Mutations in a nanobody directed at a NUDIX domain-containing protein

The starting design was a 115-residue nanobody (VHH), modelled against a loop-rich surface of a NUDIX domain-containing protein from a Deltaproteobacteria bacterium. All structures and binding effects described here were computed, not measured.

Target sequence: MMIRPGVSAVILGPEGVLLQHRSDNYLWGLPGGAVEPGESVREALAREVREETGLEVEPLRLVGVYSSPEHHQIITYPDGNVIHYVSSCFECRITGGTIACGPESLACAWFDPERLPPDLMPISSIRIRDTLAREVSAFIR

Starting design: QLQLVESGGGLVQAGGSMRLSCAASRNIDDFVLGWHRQAPGKQRELVAKIARSRTYYADSVKGRFTISRDNTKNTVYLQMNSLKVEDTAVYYCAAVDIETAEMYWGQGTQVTVSS

The predicted pose of the binder on its target:
């Protein structure tokens, strides 16, 4: 089993939360991805959001760190590799850019947090709920 | 383990209709089900998918294709109307486990639309 660091962004705007329609598993999810060698989490966050959505964002706060198997952080791939993700989730604001789906997304769209799609990845649902809870301290999950 | 078996493909005249079926080896209540296709020399593309009652269609098939599911029979269907030569492809049934994001694929069924 390998451990991979990750990042994700909760981008809130007048129309709700920004989600991407993934082309690899065809589920909706938050913008985000793996931290690459040589990147800080801030750099990875900016890169992933730009690549997937076309937007420039600024992290406002750390929502939480998500590592627990109970929160869908262990993935078994068809080749038998097992990867345990440790992900940092940030609430972000838009500082520039216009929405343009990246090559790994079928669509990007705004969703009312009270009407999230039924095919949203569960870890994204948890992170959105945590963001909207407006707790002072970041979640440790 | 989930196994998917497509049926219903074949040869059809342009303007005609065809219905594809995909039988799953077990309960599909917690899966997102879909149809993909791959034309010769092209990448596989999503045609339609269904998550509970929410459906999605590729722009090229909107208004012509309808996806549906019958969870009591563990089956998903694709009704294809007003078929065009461009719809010629191998059609694959797919299921995504929402909890794990793992995908399962059928073997594919050939659909050939002749002019």
């Amino acid at each position: 089993m390998m451990i991979r660091p990750g990042v994700s962004a909760v981008i809130l705007g007048p129309e709700g939360v920004l989600l991407q329609h993934r082309s690899d598993n065809y589920l909706w999810g938050l913008p985000g991805g793996a931290v690459e060698p040589g990147e800080s989490v801030r750099e990875a966050l900016a890169r992933e959001v730009r690549e997937e959505t076309g937007l420039e964002v600024e992290p406002l706060r750390l929502v939480g760190v998500y590592s627990s198997p109970e929160h869908h952080q262990i993935i078994t791939y068809p080749d038998g590799n097992v990867i345990h993700y440790v992900s940092s989730c940030f609430e972000c604001r838009i500082t520039g850019g216009t929405i343009a789906c990246g090559p790994e997304s079928l669509a990007c769209a705004w969703f009312d947090p009270e009407r999230l799609p039924p095919d949203l990845m569960p870890i994204s649902s948890i992170r959105i709920r945590d963001t909207l809870a407006r707790e002072v301290s970041a979640f440790i999950r | 383990q989930l196994q998917l078996v497509e049926s219903g493909g074949g040869l059809v005249q342009a303007g005609g209709s065809m219905r594809l079926s995909c039988a799953a080896s077990r309960n599909i209540d917690d899966f997102v089900l879909g149809w993909h296709r791959q034309a010769p020399g092209k990448q596989r593309e999503l045609v339609a998918k269904i998550a509970r009652s929410r459906t999605y269609y590729a722009d090229s098939v909107k208004g012509r294709f309808t996806i549906s599911r019958d969870n009591t029979k563990n089956t998903v269907y694709l009704q294809m109307n007003s078929l065009k030569v461009e719809d010629t492809a191998v059609y694959y049934c797919a299921a995504v486990d929402i909890e794990t994001a793992e995908m399962y694929w059928g073997q594919g069924t050939q659909v050939t639309v002749s002019s």

Numbering is sequential along each chain, not by an antibody scheme, and residues belong to the binder unless marked as the target's.

In CDR2, K49 formed a salt bridge with target D119 and hydrogen bonds to target H21 and the backbone of target Y26. Nearby, A51, R52 and R54 lay along the target's P117–D119 loop, joined by V32 of CDR1. Framework residues H36 and L46 rested against target Y26. In CDR3, V96, A101 and M103 covered the target's N25–L27 loop, while I98 met target P122 and the E99 backbone hydrogen-bonded to target H72.

1. Scoring of R54Y/A101G placed its predicted binding far below that of the starting design. R54 had rested on target P117 and P118, and A101 on target N25. The variant put an aromatic ring in CDR2 and removed a methyl group from CDR3, but it could not be placed reliably on the target, so no new contacts were available to explain the loss.

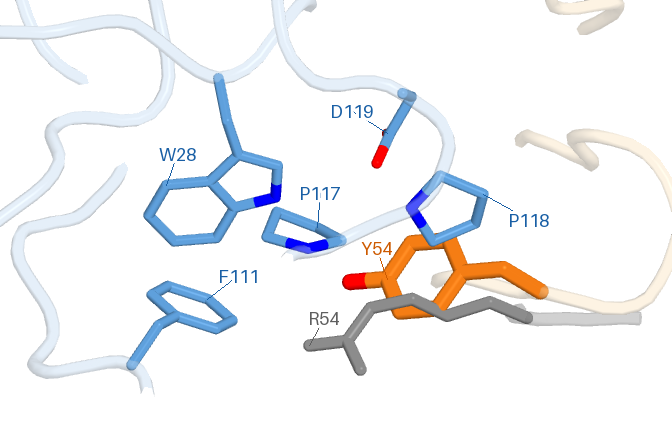
R54Y near target W28, F111 and P117–D119, with the old side chain in gray, the new one in orange and target residues in blue. Throughout, dashed lines are the polar contacts of just the one model drawn; only those that persist from model to model count as bonds in the text.

2. The predicted affinity of R54Y/V96G/A101G came out far behind that of the starting design. The additional mutation removed the CDR3 side chain that had leaned on target L27, and it did not rescue the other two. Two new glycines may have left the loop too flexible, although the binding geometry was too uncertain to show this.

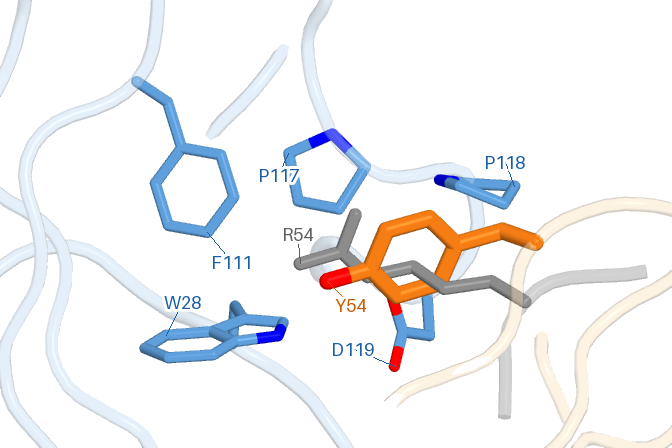
R54Y beside target W28, F111, P117, P118 and D119.

3. With V32S/R54Y/V96G, predicted binding went up, and this variant became the best design so far. Where valine had only rested against target D119, S32 added a hydrogen bond, a hydroxyl being a natural partner for a carboxylate. Y54 kept the contacts with target P117 and P118 and extended to target F111 and L116, a nonpolar patch suited to an aromatic ring. G96 gave up target L27 and only grazed target Y26. The binder also shifted: H36 and the G34 backbone gained hydrogen bonds to target Y26, L46 moved from target Y26 to target H21, and I98 left target P122. Since variant 2 also contained R54Y/V96G, the difference lay in gaining S32, keeping A101, or both.

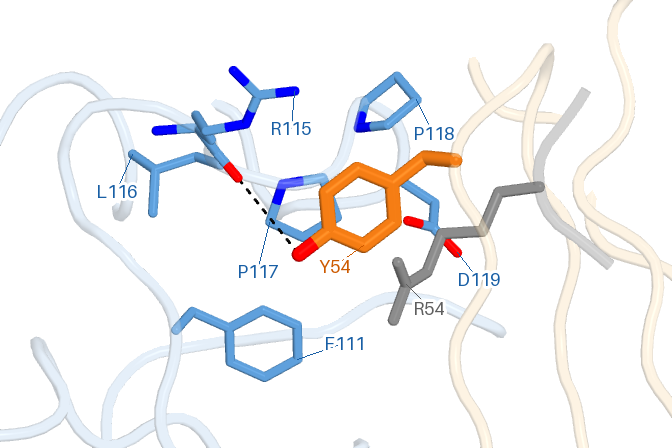
R54Y with target F111 and the R115–D119 stretch.

4. Once S32V/Y54V was introduced, the binder was predicted to bind far more loosely than the best design so far. Restoring valine in CDR1 removed the hydroxyl that had bonded to target D119, and valine at 54 was probably too short to span target F111 and L116–P118. No dependable complex emerged, and the two effects could not be separated.

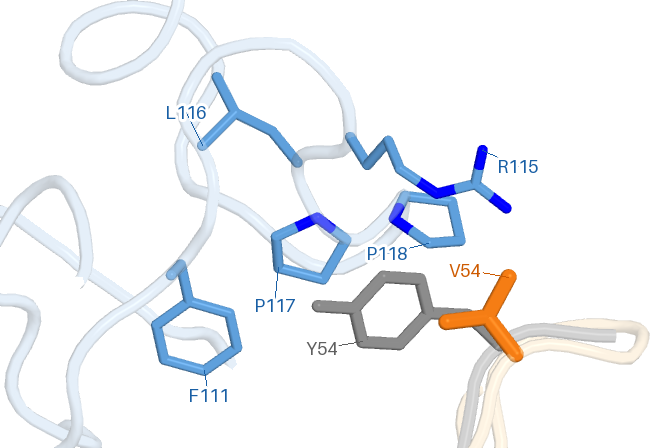
Y54V overlaid on the earlier design's pose, near target F111 and R115–P118.

5. A51V/Y54E/I98T scored far below the best design so far in predicted binding. A51 had sat against target P118 and D119, while I98 in CDR3 only brushed target P118. The variant's position was unresolved, but glutamate at 54 would bring a negative charge to a nonpolar patch close to target D119, and a branched side chain at 51 may have crowded the same loop.

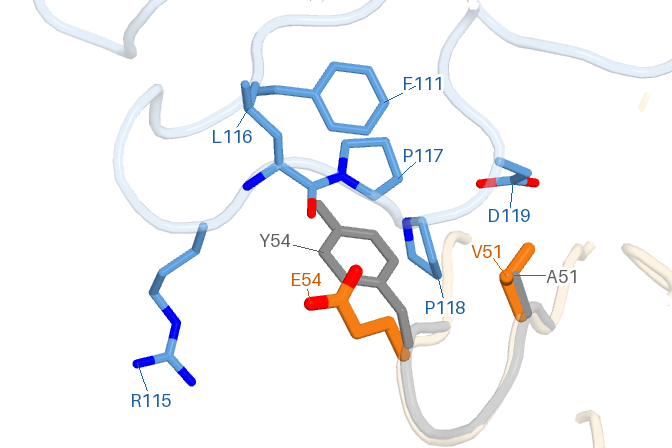
Y54E and A51V laid onto the earlier design's pose, with target F111 and R115–D119.

6. The computed affinity of A94V/A95L fell far behind that of the best design so far. Both alanines sat at the base of CDR3, with A94 against target Y26 and A95 just within its reach. Larger side chains may have crowded that tyrosine or distorted the loop, though no trustworthy structure supported either reading.

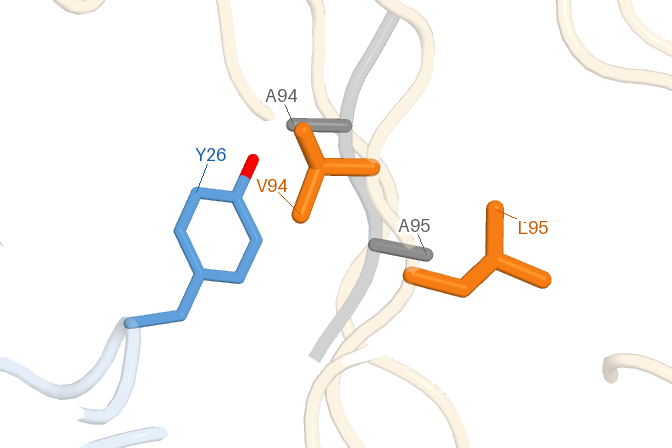
A94V and A95L next to target Y26.

7. With G34M/K49S/A95W, predicted binding went down sharply, and no clear binding mode remained. G34 in CDR1 had bonded to target Y26 through its backbone, and K49 had linked target H21, Y26 and D119. Serine lacks both the reach and the charge of lysine, so those links were probably lost, while methionine and tryptophan added considerable bulk near target Y26.

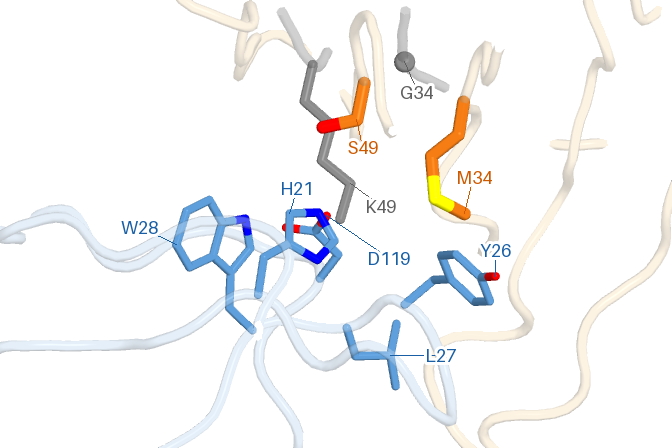
K49S and G34M among target H21, Y26, L27, W28 and D119.

8. Carrying R52V/Y54D/A95E, the binder was expected to hold the target far more loosely. R52 and A95 had made only marginal contact, with target P118 and Y26 respectively, so the main contact at stake was that of the Y54 ring. Aspartate seemed a poor match for its nonpolar patch, as glutamate had in variant 5, but the complex was too uncertain to single out a cause.

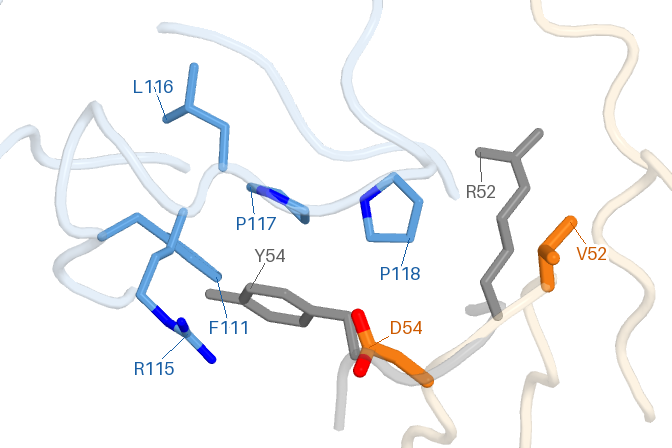
Y54D and R52V near target F111 and R115–P118.

9. Scoring put the predicted binding of Y54V/A95Q/G96L far below the best design so far. The variant again shortened the side chain facing target F111 and the prolines, and it enlarged two small CDR3 residues at the edge of target Y26. Lost packing and new crowding were both plausible, but the model gave no reliable arrangement in which to check them.

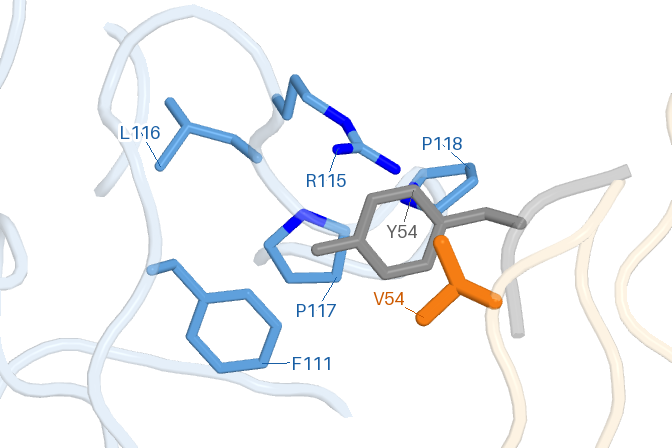
Y54V facing target F111, R115, L116, P117 and P118.

10. The predicted affinity of L33V/K49L came out behind that of the best design so far. Position 33 in CDR1 stayed in faint contact with target Y26. L49 still lay against that tyrosine, but could make neither lysine's hydrogen bonds nor its salt bridge to target D119. The binder shifted, S32 traded target D119 for target Y26, and G34 lost its backbone hydrogen bond. New hydrogen bonds from S53 to target W28 and D119 apparently did not compensate, and the loss of lysine's polar contacts was the likelier cause.

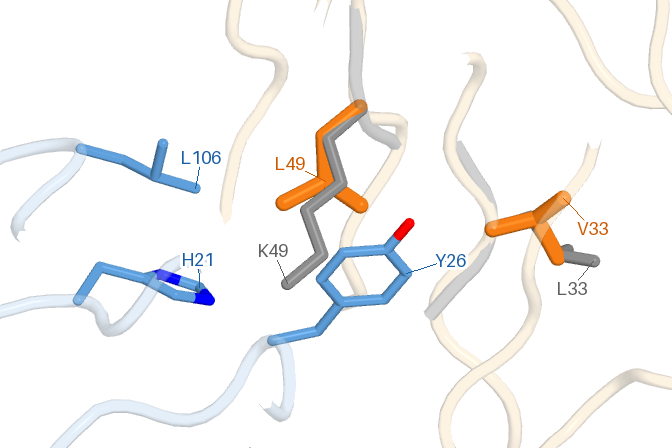
K49L and L33V with target H21, Y26 and L106, the old binder laid onto the new pose.

11. With M103I, predicted binding rose, and the mutation joined V32S/R54Y/V96G in the best design so far. This CDR3 position lay against target D24, N25 and Y26 both before and after, so the contacts did not explain the gain. Isoleucine is branched and less flexible than methionine, and may have covered the same surface with a smaller loss of freedom.

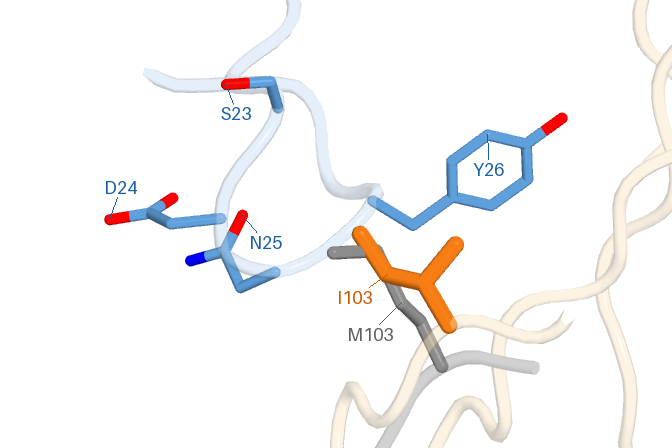
M103I against target S23, D24, N25 and Y26.

12. Once G96S/A101G/I103P was introduced, the binder was predicted to bind far more loosely and had no well-defined placement. All three positions had faced the target's D24–Y26 segment from CDR3. Proline removed the isoleucine side chain along with a backbone NH, and it restricts backbone geometry, so it may have reshaped the loop. Its share of the loss was not isolated.

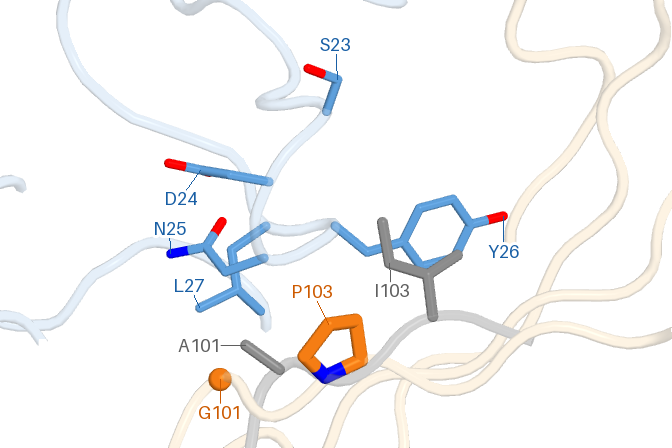
I103P and A101G alongside target S23–L27.

13. R52L/A101G scored above the best design so far in predicted binding, and both mutations were carried forward. L52 settled against target P118, which arginine had only skimmed, pairing a nonpolar side chain with the proline ring. G101 exchanged alanine's contact with target N25 for a backbone-to-backbone hydrogen bond with target Y26, perhaps because glycine allowed a closer approach. Either mutation could have supplied the gain. A101G had also appeared in variants 1, 2 and 12, so any benefit from it did not carry across every combination.

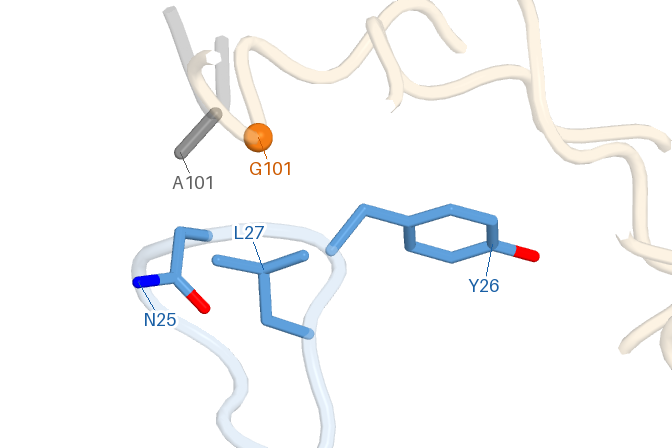
A101G beside target N25, Y26 and L27.

14. The modelled affinity of I103H came out far behind that of the best design so far. Isoleucine had been lying against target N25 and Y26, and this mutation alone left the complex poorly defined. Together with variant 11, the result suggested that the site preferred an aliphatic side chain to a flat, polar ring.

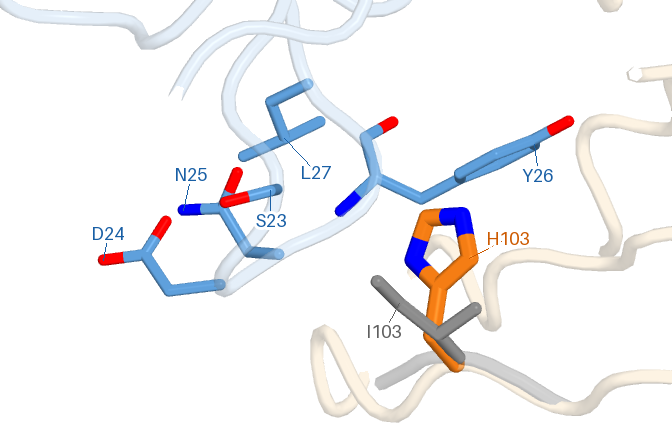
I103H superimposed on the earlier design's pose, with target S23–L27.

15. With K49W/A51I, predicted binding dropped steeply, and no credible placement was found. Tryptophan could not replace the salt bridge to target D119, and isoleucine added bulk where alanine had fitted against target P118 and D119. As in variants 7 and 10, losing K49 accompanied a worse prediction, although it was never mutated alone.

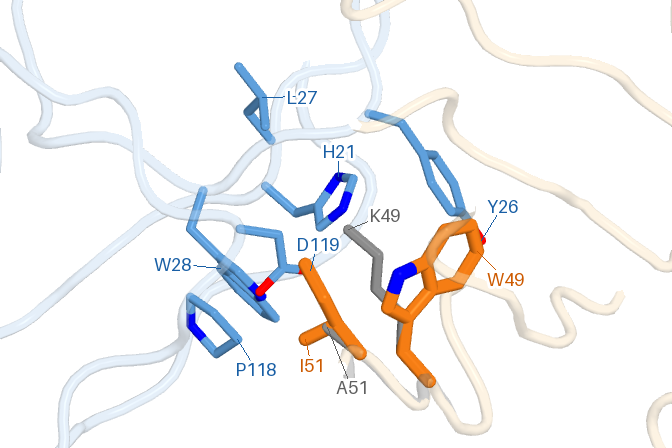
K49W and A51I laid onto the earlier design's pose, near target H21, Y26–W28, P118 and D119.

16. Carrying Y54M/G96M, the binder was expected to bind far more loosely. By this stage Y54 both covered its nonpolar patch and hydrogen-bonded to the backbone of target R115. Methionine kept the hydrophobic character but offered neither ring nor hydroxyl, and at 96 it may have crowded target Y26. Both explanations remained tentative without a reliable structure.

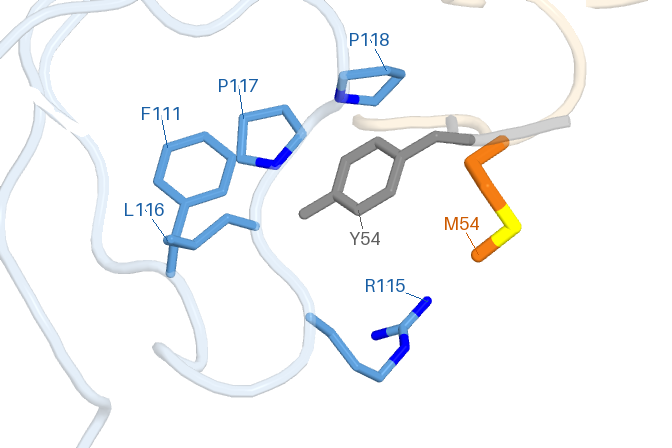
Y54M overlaid on the earlier design's pose, with target F111 and R115–P118.

17. Scoring of S32E/G34D placed its predicted binding far below the best design so far. S32 now only grazed target Y26 and D119, while G34 retained its backbone hydrogen bond to target Y26. The variant's orientation was uncertain, but glutamate may have repelled target D119, and aspartate may have intruded on the space occupied by target Y26.

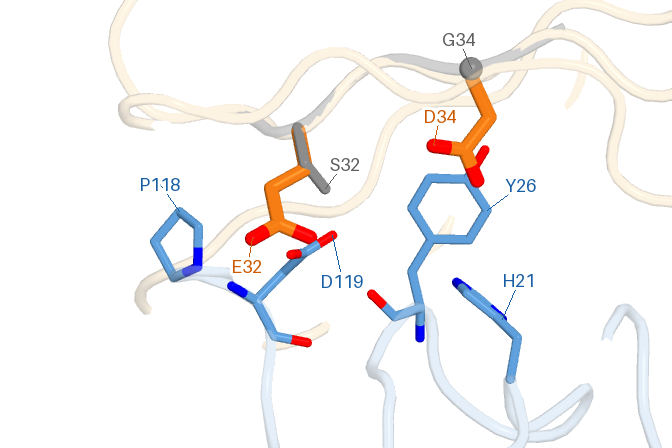
S32E and G34D laid onto the earlier design's pose, with target H21, Y26, P118 and D119.

The best design overall was variant 13, which carried V32S/R52L/R54Y/V96G/A101G/M103I. It was predicted to bind far better than the starting design, and its interface was modelled with confidence.

Final design: QLQLVESGGGLVQAGGSMRLSCAASRNIDDFSLGWHRQAPGKQRELVAKIALSYTYYADSVKGRFTISRDNTKNTVYLQMNSLKVEDTAVYYCAAGDIETGEIYWGQGTQVTVSS

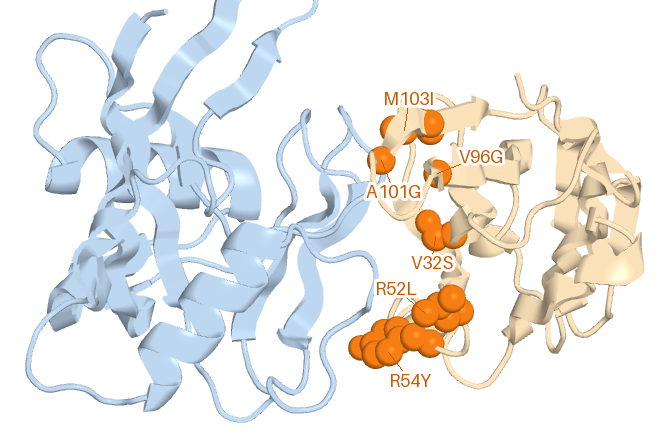
The whole final complex, with the target in pale blue, the binder in pale orange and side chains that differ from the start as orange spheres.

The predictions favored a binder that held two target loops at once. Around target Y26, they favored hydrogen bonds from H36 and the backbones of G34 and G101, small residues at 94 to 96, and isoleucine at 103. Along target F111 and R115–D119, they favored tyrosine at 54, a small alanine at 51 and a nonpolar leucine at 52, with a small polar serine nearby at 32. The long, positively charged K49 joined the two regions through target H21, Y26 and D119. Q43, L46 and Y56 extended the interface toward target P103, L106 and F111, respectively, but were never varied.

The predictions disfavored replacing K49, putting acidic or aliphatic residues at 54, adding bulk at the small positions around target Y26, placing carboxylates near target D119, and using histidine or proline at 103. Only isoleucine and histidine at 103 were tested as single mutations, so the other preferences were inferred from combinations.